The target was a RidA family protein from Chloroflexota: MNPPRHALFVGLVFNEQDEPAEVVYIGAVPHYVILDDGFRRHVEAETVDRQVLELLRQQILANRELVTQGMLSMLGKDDLFTKAMIDASVQNIDRHVDVLFEQGLPEDTRTWLGMLGFKVVVNVHGEVVRLDAPGQEDWGGE

Our starting binder was an antibody Fv: VH: EVQLVESGGNLVQPGGSLRLSCEVSGFTLSKSILSWVRQAPGQGLEWLSIIYPNGGTSYAESVKDRFTISRPDSKNTLYLQMNSLRAEDTGTYFCARISFRYLFGMDVWGQGTTVTVSS VL: DIQMTQSPSSLSASVGDRVTITCQASQDIGYSLNWYQQKPGKAPKLLIYGASKLFTGVSSKFSGSGSGTHFTLTISSLQPEDIATYYCQQHNMYSSSFGGGTKVEIK

Predicted starting complex, target first:
Amino acid sequence: MNPPRHALFVGLVFNEQDEPAEVVYIGAVPHYVILDDGFRRHVEAETVDRQVLELLRQQILANRELVTQGMLSMLGKDDLFTKAMIDASVQNIDRHVDVLFEQGLPEDTRTWLGMLGFKVVVNVHGEVVRLDAPGQEDWGGE
Amino acid sequence: EVQLVESGGNLVQPGGSLRLSCEVSGFTLSKSILSWVRQAPGQGLEWLSIIYPNGGTSYAESVKDRFTISRPDSKNTLYLQMNSLRAEDTGTYFCARISFRYLFGMDVWGQGTTVTVSS
Amino acid sequence: DIQMTQSPSSLSASVGDRVTITCQASQDIGYSLNWYQQKPGKAPKLLIYGASKLFTGVSSKFSGSGSGTHFTLTISSLQPEDIATYYCQQHNMYSSSFGGGTKVEIK
């Protein structure tokens, strides 16, 4: 039996109508439940989560120092999510991503991201159509 | 231009209530982290409250059951509702924006509004 | 929860002096410390963020250092426009606290 995988962004995923996606397990595999006019569409969480991680990697590569420093300040140097994002820009990311799926993000980290405005918007096909990141409003000031 | 302008400071009696306003311009209030900070005459700065983009709030223990931070939808105004006021609440009240870009530094401050609690 | 002890509470120095202000946290806060300048009758202004990073438009005569529980703010050459009270501030996800302040004057 494989170890269970975690949905990384529990409580942070929404459909295009701003309705939250629940997480359910089918076997040991977590799925986001995307509401489509009341119809419950199940999308494997890893499919959504990998799209989010790729978008974040692109943002880190484009704005490396700002994003890295912000994450270190807020989440700390020992935070697994922070380590994975740093390695996405400079080292082999695949190893850290697997650890993320095995351990998941701590609840405090997900709560904090949500408080700061982090939000994943998916369509009914499980495609990420928008990612709202912490501090986006501050970036427009420069 | 990014600005914060406080208003509503007044003379009130102990036990009274007062609502402070902080009008924002030049940025989106609902996507921002905002805070209230006060300063008693001749004293240091005291953090009071914070509100996050998702609406989550937190308070200093000294005001937790008496003060309420809010930002109603459709307004560009942050509020601080102050109830059961005490003489020690006398001071200048600032609203400030907290910046993720500047690692949670308060990068924009209002000019302050003065509250006096006296009989 | 986290107490910030700032010292000295006041100081007086000559024009051109190097001035150092310290701030101590009651527990390890990493680099999550900011410094502010407040002139009489004015709102505070951010000087240093993340313990050591200079806020936009701030003179390089200001510098910050430290991590964990011990932090310093240095003014390399004190001038009349630097007369102010200086505050350190820690932050976390749910709360913040300021040091007691250091009033800087010129002899």

I'll mark antibody residues HC for the heavy chain and LC for the light chain, each numbered sequentially; residues without a prefix belong to the target. Every structure and binding effect here came from computer prediction, and none was measured.

At the starting site, HC CDR2 and LC CDR3 covered a hydrophobic helical patch formed by Trp112, Met115 and Leu116. HC CDR3 reached both the helical stretch from Leu66 to Met74 and the segment from Pro134 to the acidic Asp138.

## Mutant 1: HC N54Y

Predicted affinity after HC N54Y stood far below that of the starting design. HC Asn54, in CDR2, had rested against Gly114 and Met115, whereas the mutant could not be placed reliably on the target. A tyrosine ring may simply have been too large so near the helix backbone.

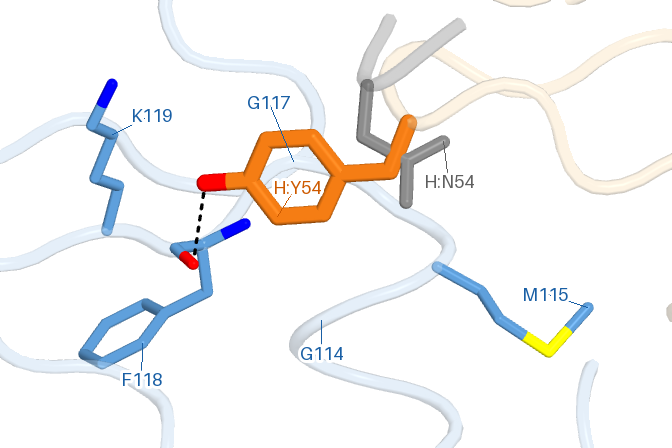
HC N54Y beside Gly114 and Met115, with the old side chain in gray, the new one in orange and target residues in blue. The close-ups each come from a single predicted structure, whose polar contacts are dashed; the description keeps to bonds found in a majority of the models.

## Mutant 2: HC T28N, LC S32Q

Modelled binding after HC T28N and LC S32Q, both in CDR1 loops, was on par with that of the starting design. HC Asn28 gave up the threonine's hydrogen bonds to Glu137, while LC Gln32 preserved the serine's bond to the Ser73 backbone. The Glu137 bonds thus seemed dispensable.

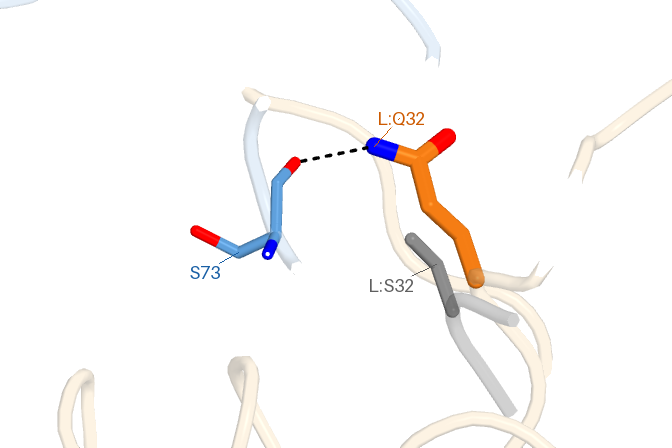
LC S32Q next to the target's Ser73.

## Mutant 3: HC F100N, HC L103A, LC S32N

In terms of predicted binding, HC F100N, HC L103A and LC S32N left the antibody comparable to the start. In CDR3, HC Phe100 had lain against Gly70, Pro134 and Gly135; asparagine instead hydrogen-bonded to Thr68, Gly70 and Met71. HC Ala103 still touched Gln69, and LC Asn32 added a bond to Ser73. The new polar contacts perhaps offset the lost packing and a broken salt bridge between LC Lys53 and Glu65.

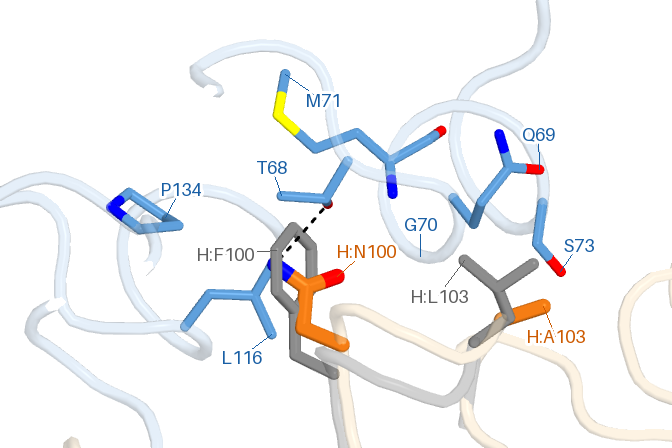
HC F100N and HC L103A among Thr68, Gln69, Gly70 and Met71.

## Mutant 4: LC M93R

Computed affinity after LC M93R stood above that of the start, making this the best design so far. Like methionine, this CDR3 arginine leaned on Trp112. HC Tyr52 now reached Trp112 too, while HC Thr28 lost its bonds to Glu137. Arginine can pair well with aromatic rings and nearby acids such as Asp108, though the contacts alone did not explain the gain.

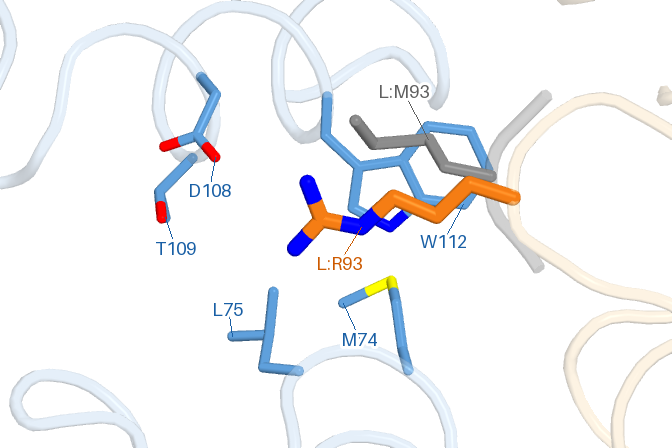
LC M93R near Trp112, Asp108 and Thr109.

## Mutant 5: HC Y52K, HC F104Y

Binding after HC Y52K and HC F104Y was predicted to be far worse than that of the best design so far. Both original rings had contacted Trp112 and Leu116, with HC Tyr52 also covering Met115. No trustworthy complex emerged. Burying a charge or an extra hydroxyl in this greasy patch could be costly, and either change might have been responsible.

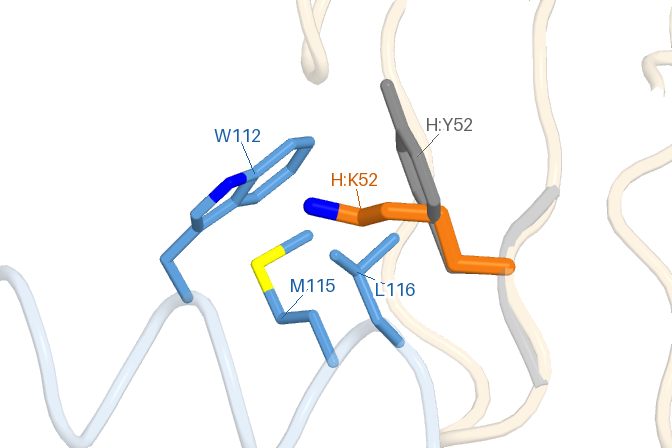
HC Y52K, laid onto the earlier design's pose, against Trp112, Met115 and Leu116.

## Mutant 6: HC Y52W

As for binding the target, HC Y52W was expected to leave the antibody on par with the best design so far. Tryptophan covered Trp112, Met115 and Leu116 just as tyrosine had, and HC Phe104 picked up Ser73. Another aromatic ring apparently did the same job, and tyrosine stayed.

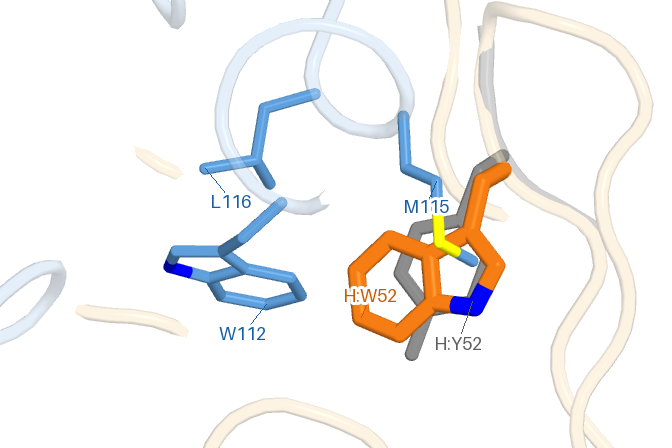
HC Y52W facing Trp112, Met115 and Leu116.

## Mutant 7: HC P53W

Predicted affinity after HC P53W fell below that of the best design so far. The CDR2 proline had touched Leu116; tryptophan added Gly117 and a backbone hydrogen bond to Met115, while HC Asn54 lost its own backbone bond to that residue. The bulky ring may have fitted this turn poorly despite its added contacts.

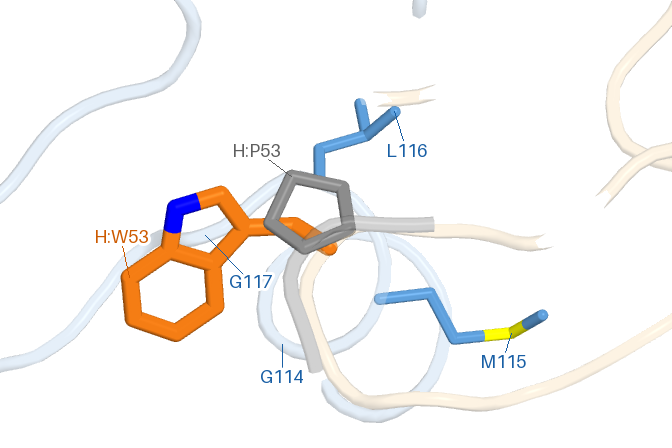
HC P53W alongside Met115, Leu116 and Gly117.

## Mutant 8: HC K31R

Computed binding after HC K31R matched that of the best design so far. This CDR1 lysine had only grazed Glu137, and arginine found no lasting partner. Trading one positive side chain for another at the rim seemed to matter little.

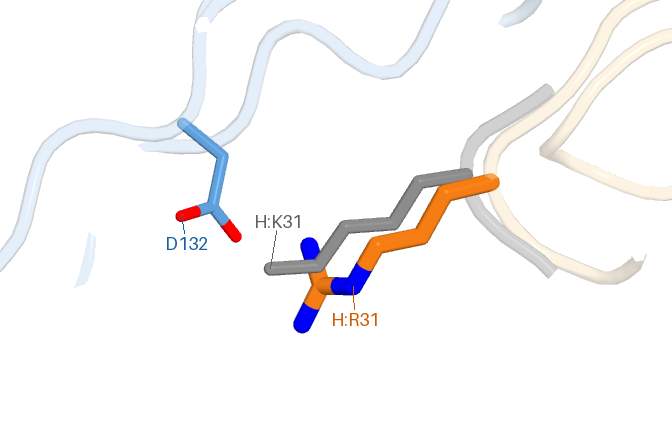
HC K31R with the target's Asp132.

## Mutant 9: HC P53F, HC F100L, LC Y94W

In modelled binding, HC P53F, HC F100L and LC Y94W made the antibody inferior to the best design so far. HC Phe53 reproduced the contacts of tryptophan at that position. HC Leu100 gained Leu116 but let go of Gly70 and Pro134, while LC Trp94 spread beyond Trp112 and Met115 to Asp108 and Thr111. A ring at HC 53 was again a suspect, though the three effects could not be separated.

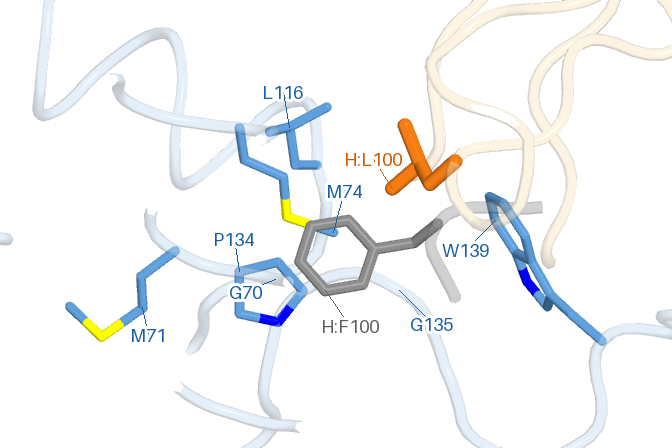
HC F100L amid Gly70, Met74, Leu116, Pro134 and Gly135.

## Mutant 10: HC K31R, HC P53V, LC R93M

Expected affinity after HC K31R, HC P53V and LC R93M stood level with that of the best design so far. HC Arg31 stayed peripheral, and LC Met93 lay against Thr111 and Trp112. HC Val53 touched Leu116 and Gly117 and bonded to the Met115 backbone. Since methionine had earlier trailed arginine at LC 93, the valine may have compensated for that reversal. None of these changes was kept.

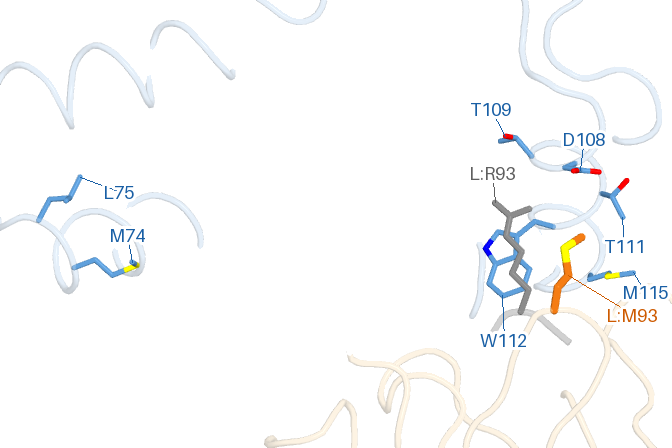
LC R93M near Asp108, Thr111 and Trp112.

## Mutant 11: HC Y52A, HC G56A, HC F100Y

Predicted binding after HC Y52A, HC G56A and HC F100Y was much worse than that of the best design so far. The mutant had no dependable placement. Alanine at HC 52 removed the ring covering Trp112, Met115 and Leu116, a plausible cause. Still, the methyl added at HC 56 near Met115, or the hydroxyl at HC 100 near Met74, might have contributed.

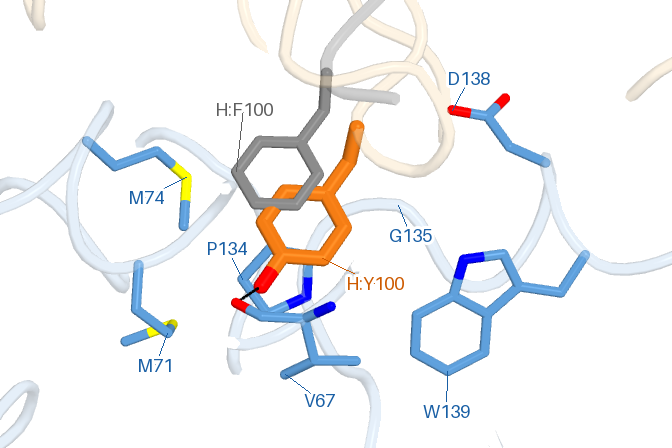
HC F100Y with Met71, Met74, Pro134 and Gly135.

## Mutant 12: HC R101Y

For target binding, the prediction put HC R101Y on par with the best design so far. The CDR3 arginine had contacted Leu66 and Asp138; tyrosine kept Leu66 and exchanged Asp138 for Gly135. A positive charge appeared unnecessary here, although arginine remained in the design.

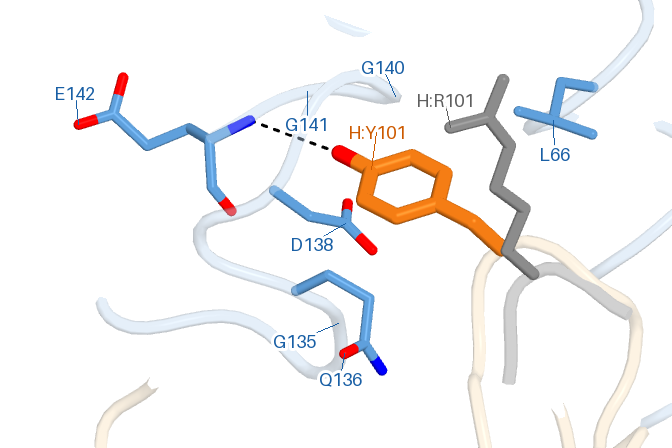
HC R101Y beside Leu66, Gly135 and Asp138.

## Mutant 13: HC Y52S, LC R93K

Modelled affinity after HC Y52S and LC R93K stood far below that of the best design so far. Both replaced residues had pressed on Trp112, and the new complex was too uncertain to interpret. Lysine's share was unknown, but this was the third mutant to fare so badly without an aromatic ring at HC 52.

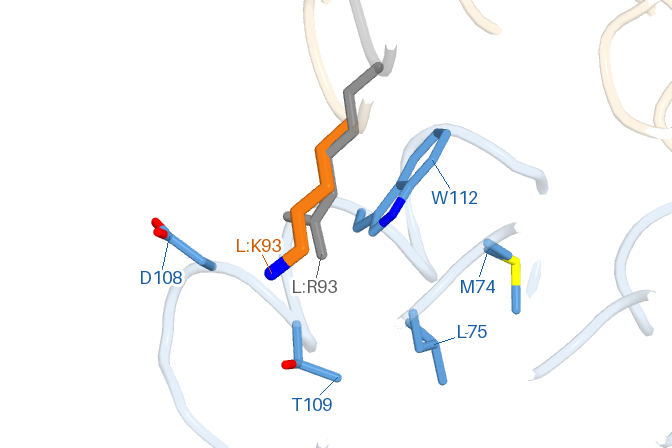
LC R93K with Asp108, Thr109 and Trp112.

## Mutant 14: LC R93P

Binding after LC R93P was computed to be worse than that of the best design so far. Proline still met Trp112; elsewhere, HC Ile33 gained Leu116 and HC Phe100 lost Gly135. Merely touching Trp112 seemed insufficient, perhaps because proline lacks arginine's reach and charge and constrains the loop.

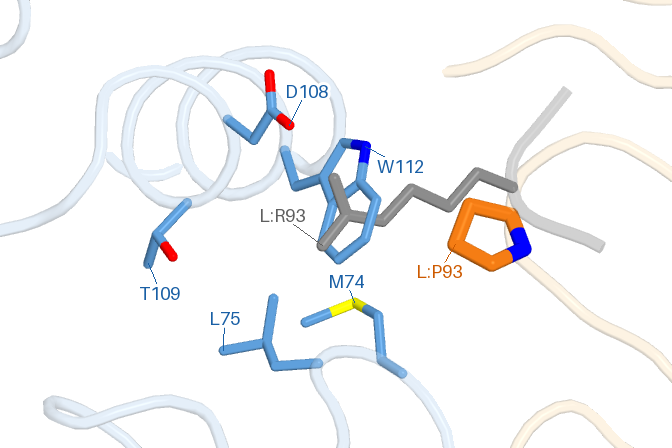
LC R93P near Trp112 and Asp108.

## Mutant 15: HC P53V, HC F104L

In terms of predicted binding, HC P53V and HC F104L made the antibody superior to the best design so far, and both were carried forward. HC Val53 kept Leu116, added Gly117 and took over the Met115 backbone bond from HC Asn54. Unlike proline, valine has a backbone NH to donate, and it is smaller than the rings tried there. In CDR3, HC Leu104 held Trp112 and shifted from Leu116 to Met74, while HC Phe100 reached Leu116. The pair may have improved the hydrophobic fit, but neither was tested alone.

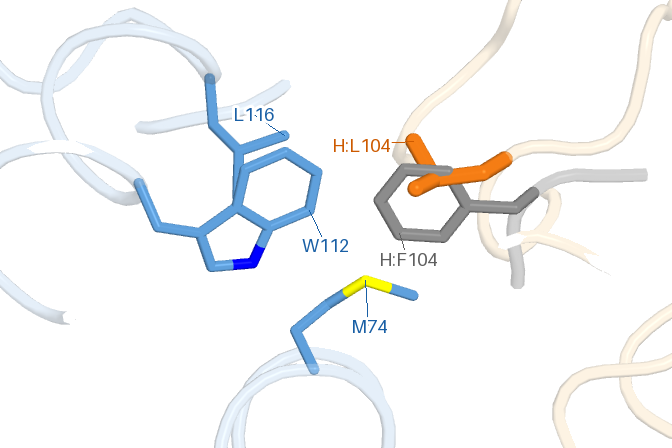
HC F104L among Met74, Trp112 and Leu116.

## Mutant 16: HC R97N, HC S99Y, LC H91F

Computed affinity after HC R97N, HC S99Y and LC H91F, all in CDR3 loops, stood below that of the best design so far. HC Tyr99 lost the serine's hydrogen bond to Asp138, and HC Asn97 removed a positive charge from that acid's edge. LC Phe91 only brushed Trp112. Poorer polar support for Asp138 was a plausible explanation.

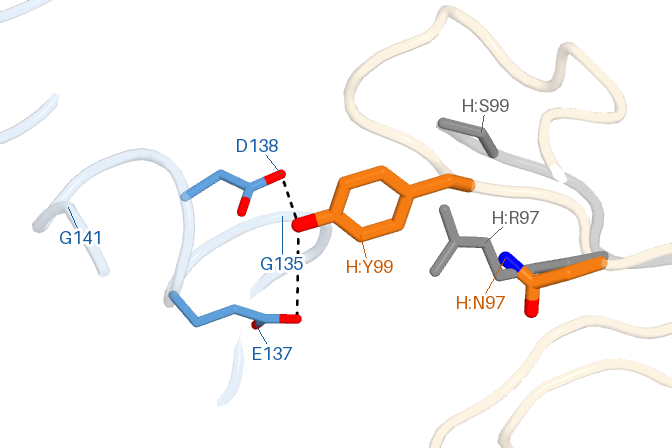
HC S99Y and HC R97N near Gly135, Glu137 and Asp138.

## Mutant 17: HC G26Q, HC G56V, LC S32K

Predicted binding after HC G26Q, HC G56V and LC S32K was better than that of the best design so far, and all three were kept. HC Val56 settled against Met115, where glycine had made no stable contact. HC Gln26 stayed clear of the target, and LC Lys32 lost the serine's faint touch on Ser73. New hydrogen bonds joined HC Asn54 to Gly114 and HC Arg101 to Asp138. Extra packing on Met115 may have helped, but the gain belonged to the set.

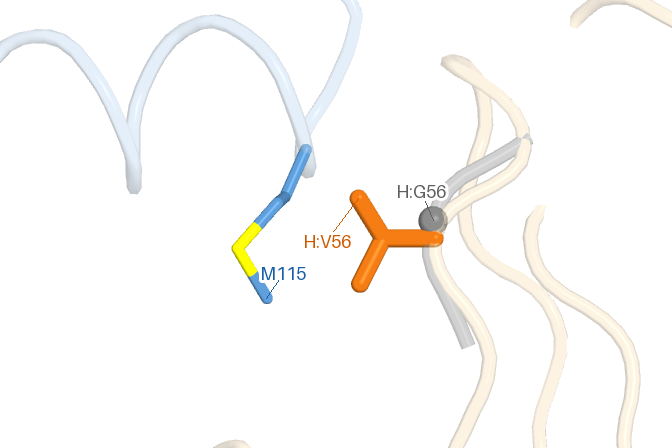
HC G56V beside the target's Met115.

## The resulting design

Mutant 17 was the best overall, with predicted binding far better than at the start. It carried HC G26Q, P53V, G56V and F104L, together with LC S32K and M93R.

Its sequence was: VH: EVQLVESGGNLVQPGGSLRLSCEVSQFTLSKSILSWVRQAPGQGLEWLSIIYVNGVTSYAESVKDRFTISRPDSKNTLYLQMNSLRAEDTGTYFCARISFRYLLGMDVWGQGTTVTVSS VL: DIQMTQSPSSLSASVGDRVTITCQASQDIGYKLNWYQQKPGKAPKLLIYGASKLFTGVSSKFSGSGSGTHFTLTISSLQPEDIATYYCQQHNRYSSSFGGGTKVEIK

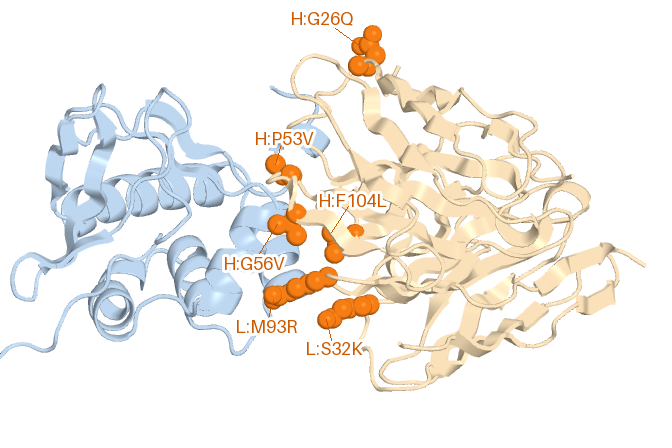
The whole final complex, with the target in pale blue, the antibody in pale orange and side chains that differ from the start as orange spheres.

So what did this target want from a binder? Above all, the predictions favored close hydrophobic cover of Trp112, Met115 and Leu116. That meant an aromatic ring at HC 52, either tyrosine or tryptophan, and, in combined changes, modest aliphatic side chains: valine at HC 53 and HC 56, and leucine at HC 104. LC Tyr94 also covered Met115, and HC Phe100 spanned Met74, Leu116 and Pro134, although asparagine was tolerated there in one combination.

Around that core, they favored arginine at LC 93, which ended up on Trp112 with a salt bridge to Asp108, and small polar residues at HC 54 and HC 99, bonding to Gly114 and Asp138 respectively. HC 28, HC 31 and HC 101 tolerated the replacements tried. The predictions argued against large rings at HC 53 or HC 54 and proline at LC 93 and, on the evidence of combined changes, against stripping Asp138 of its polar partners or removing the ring at HC 52.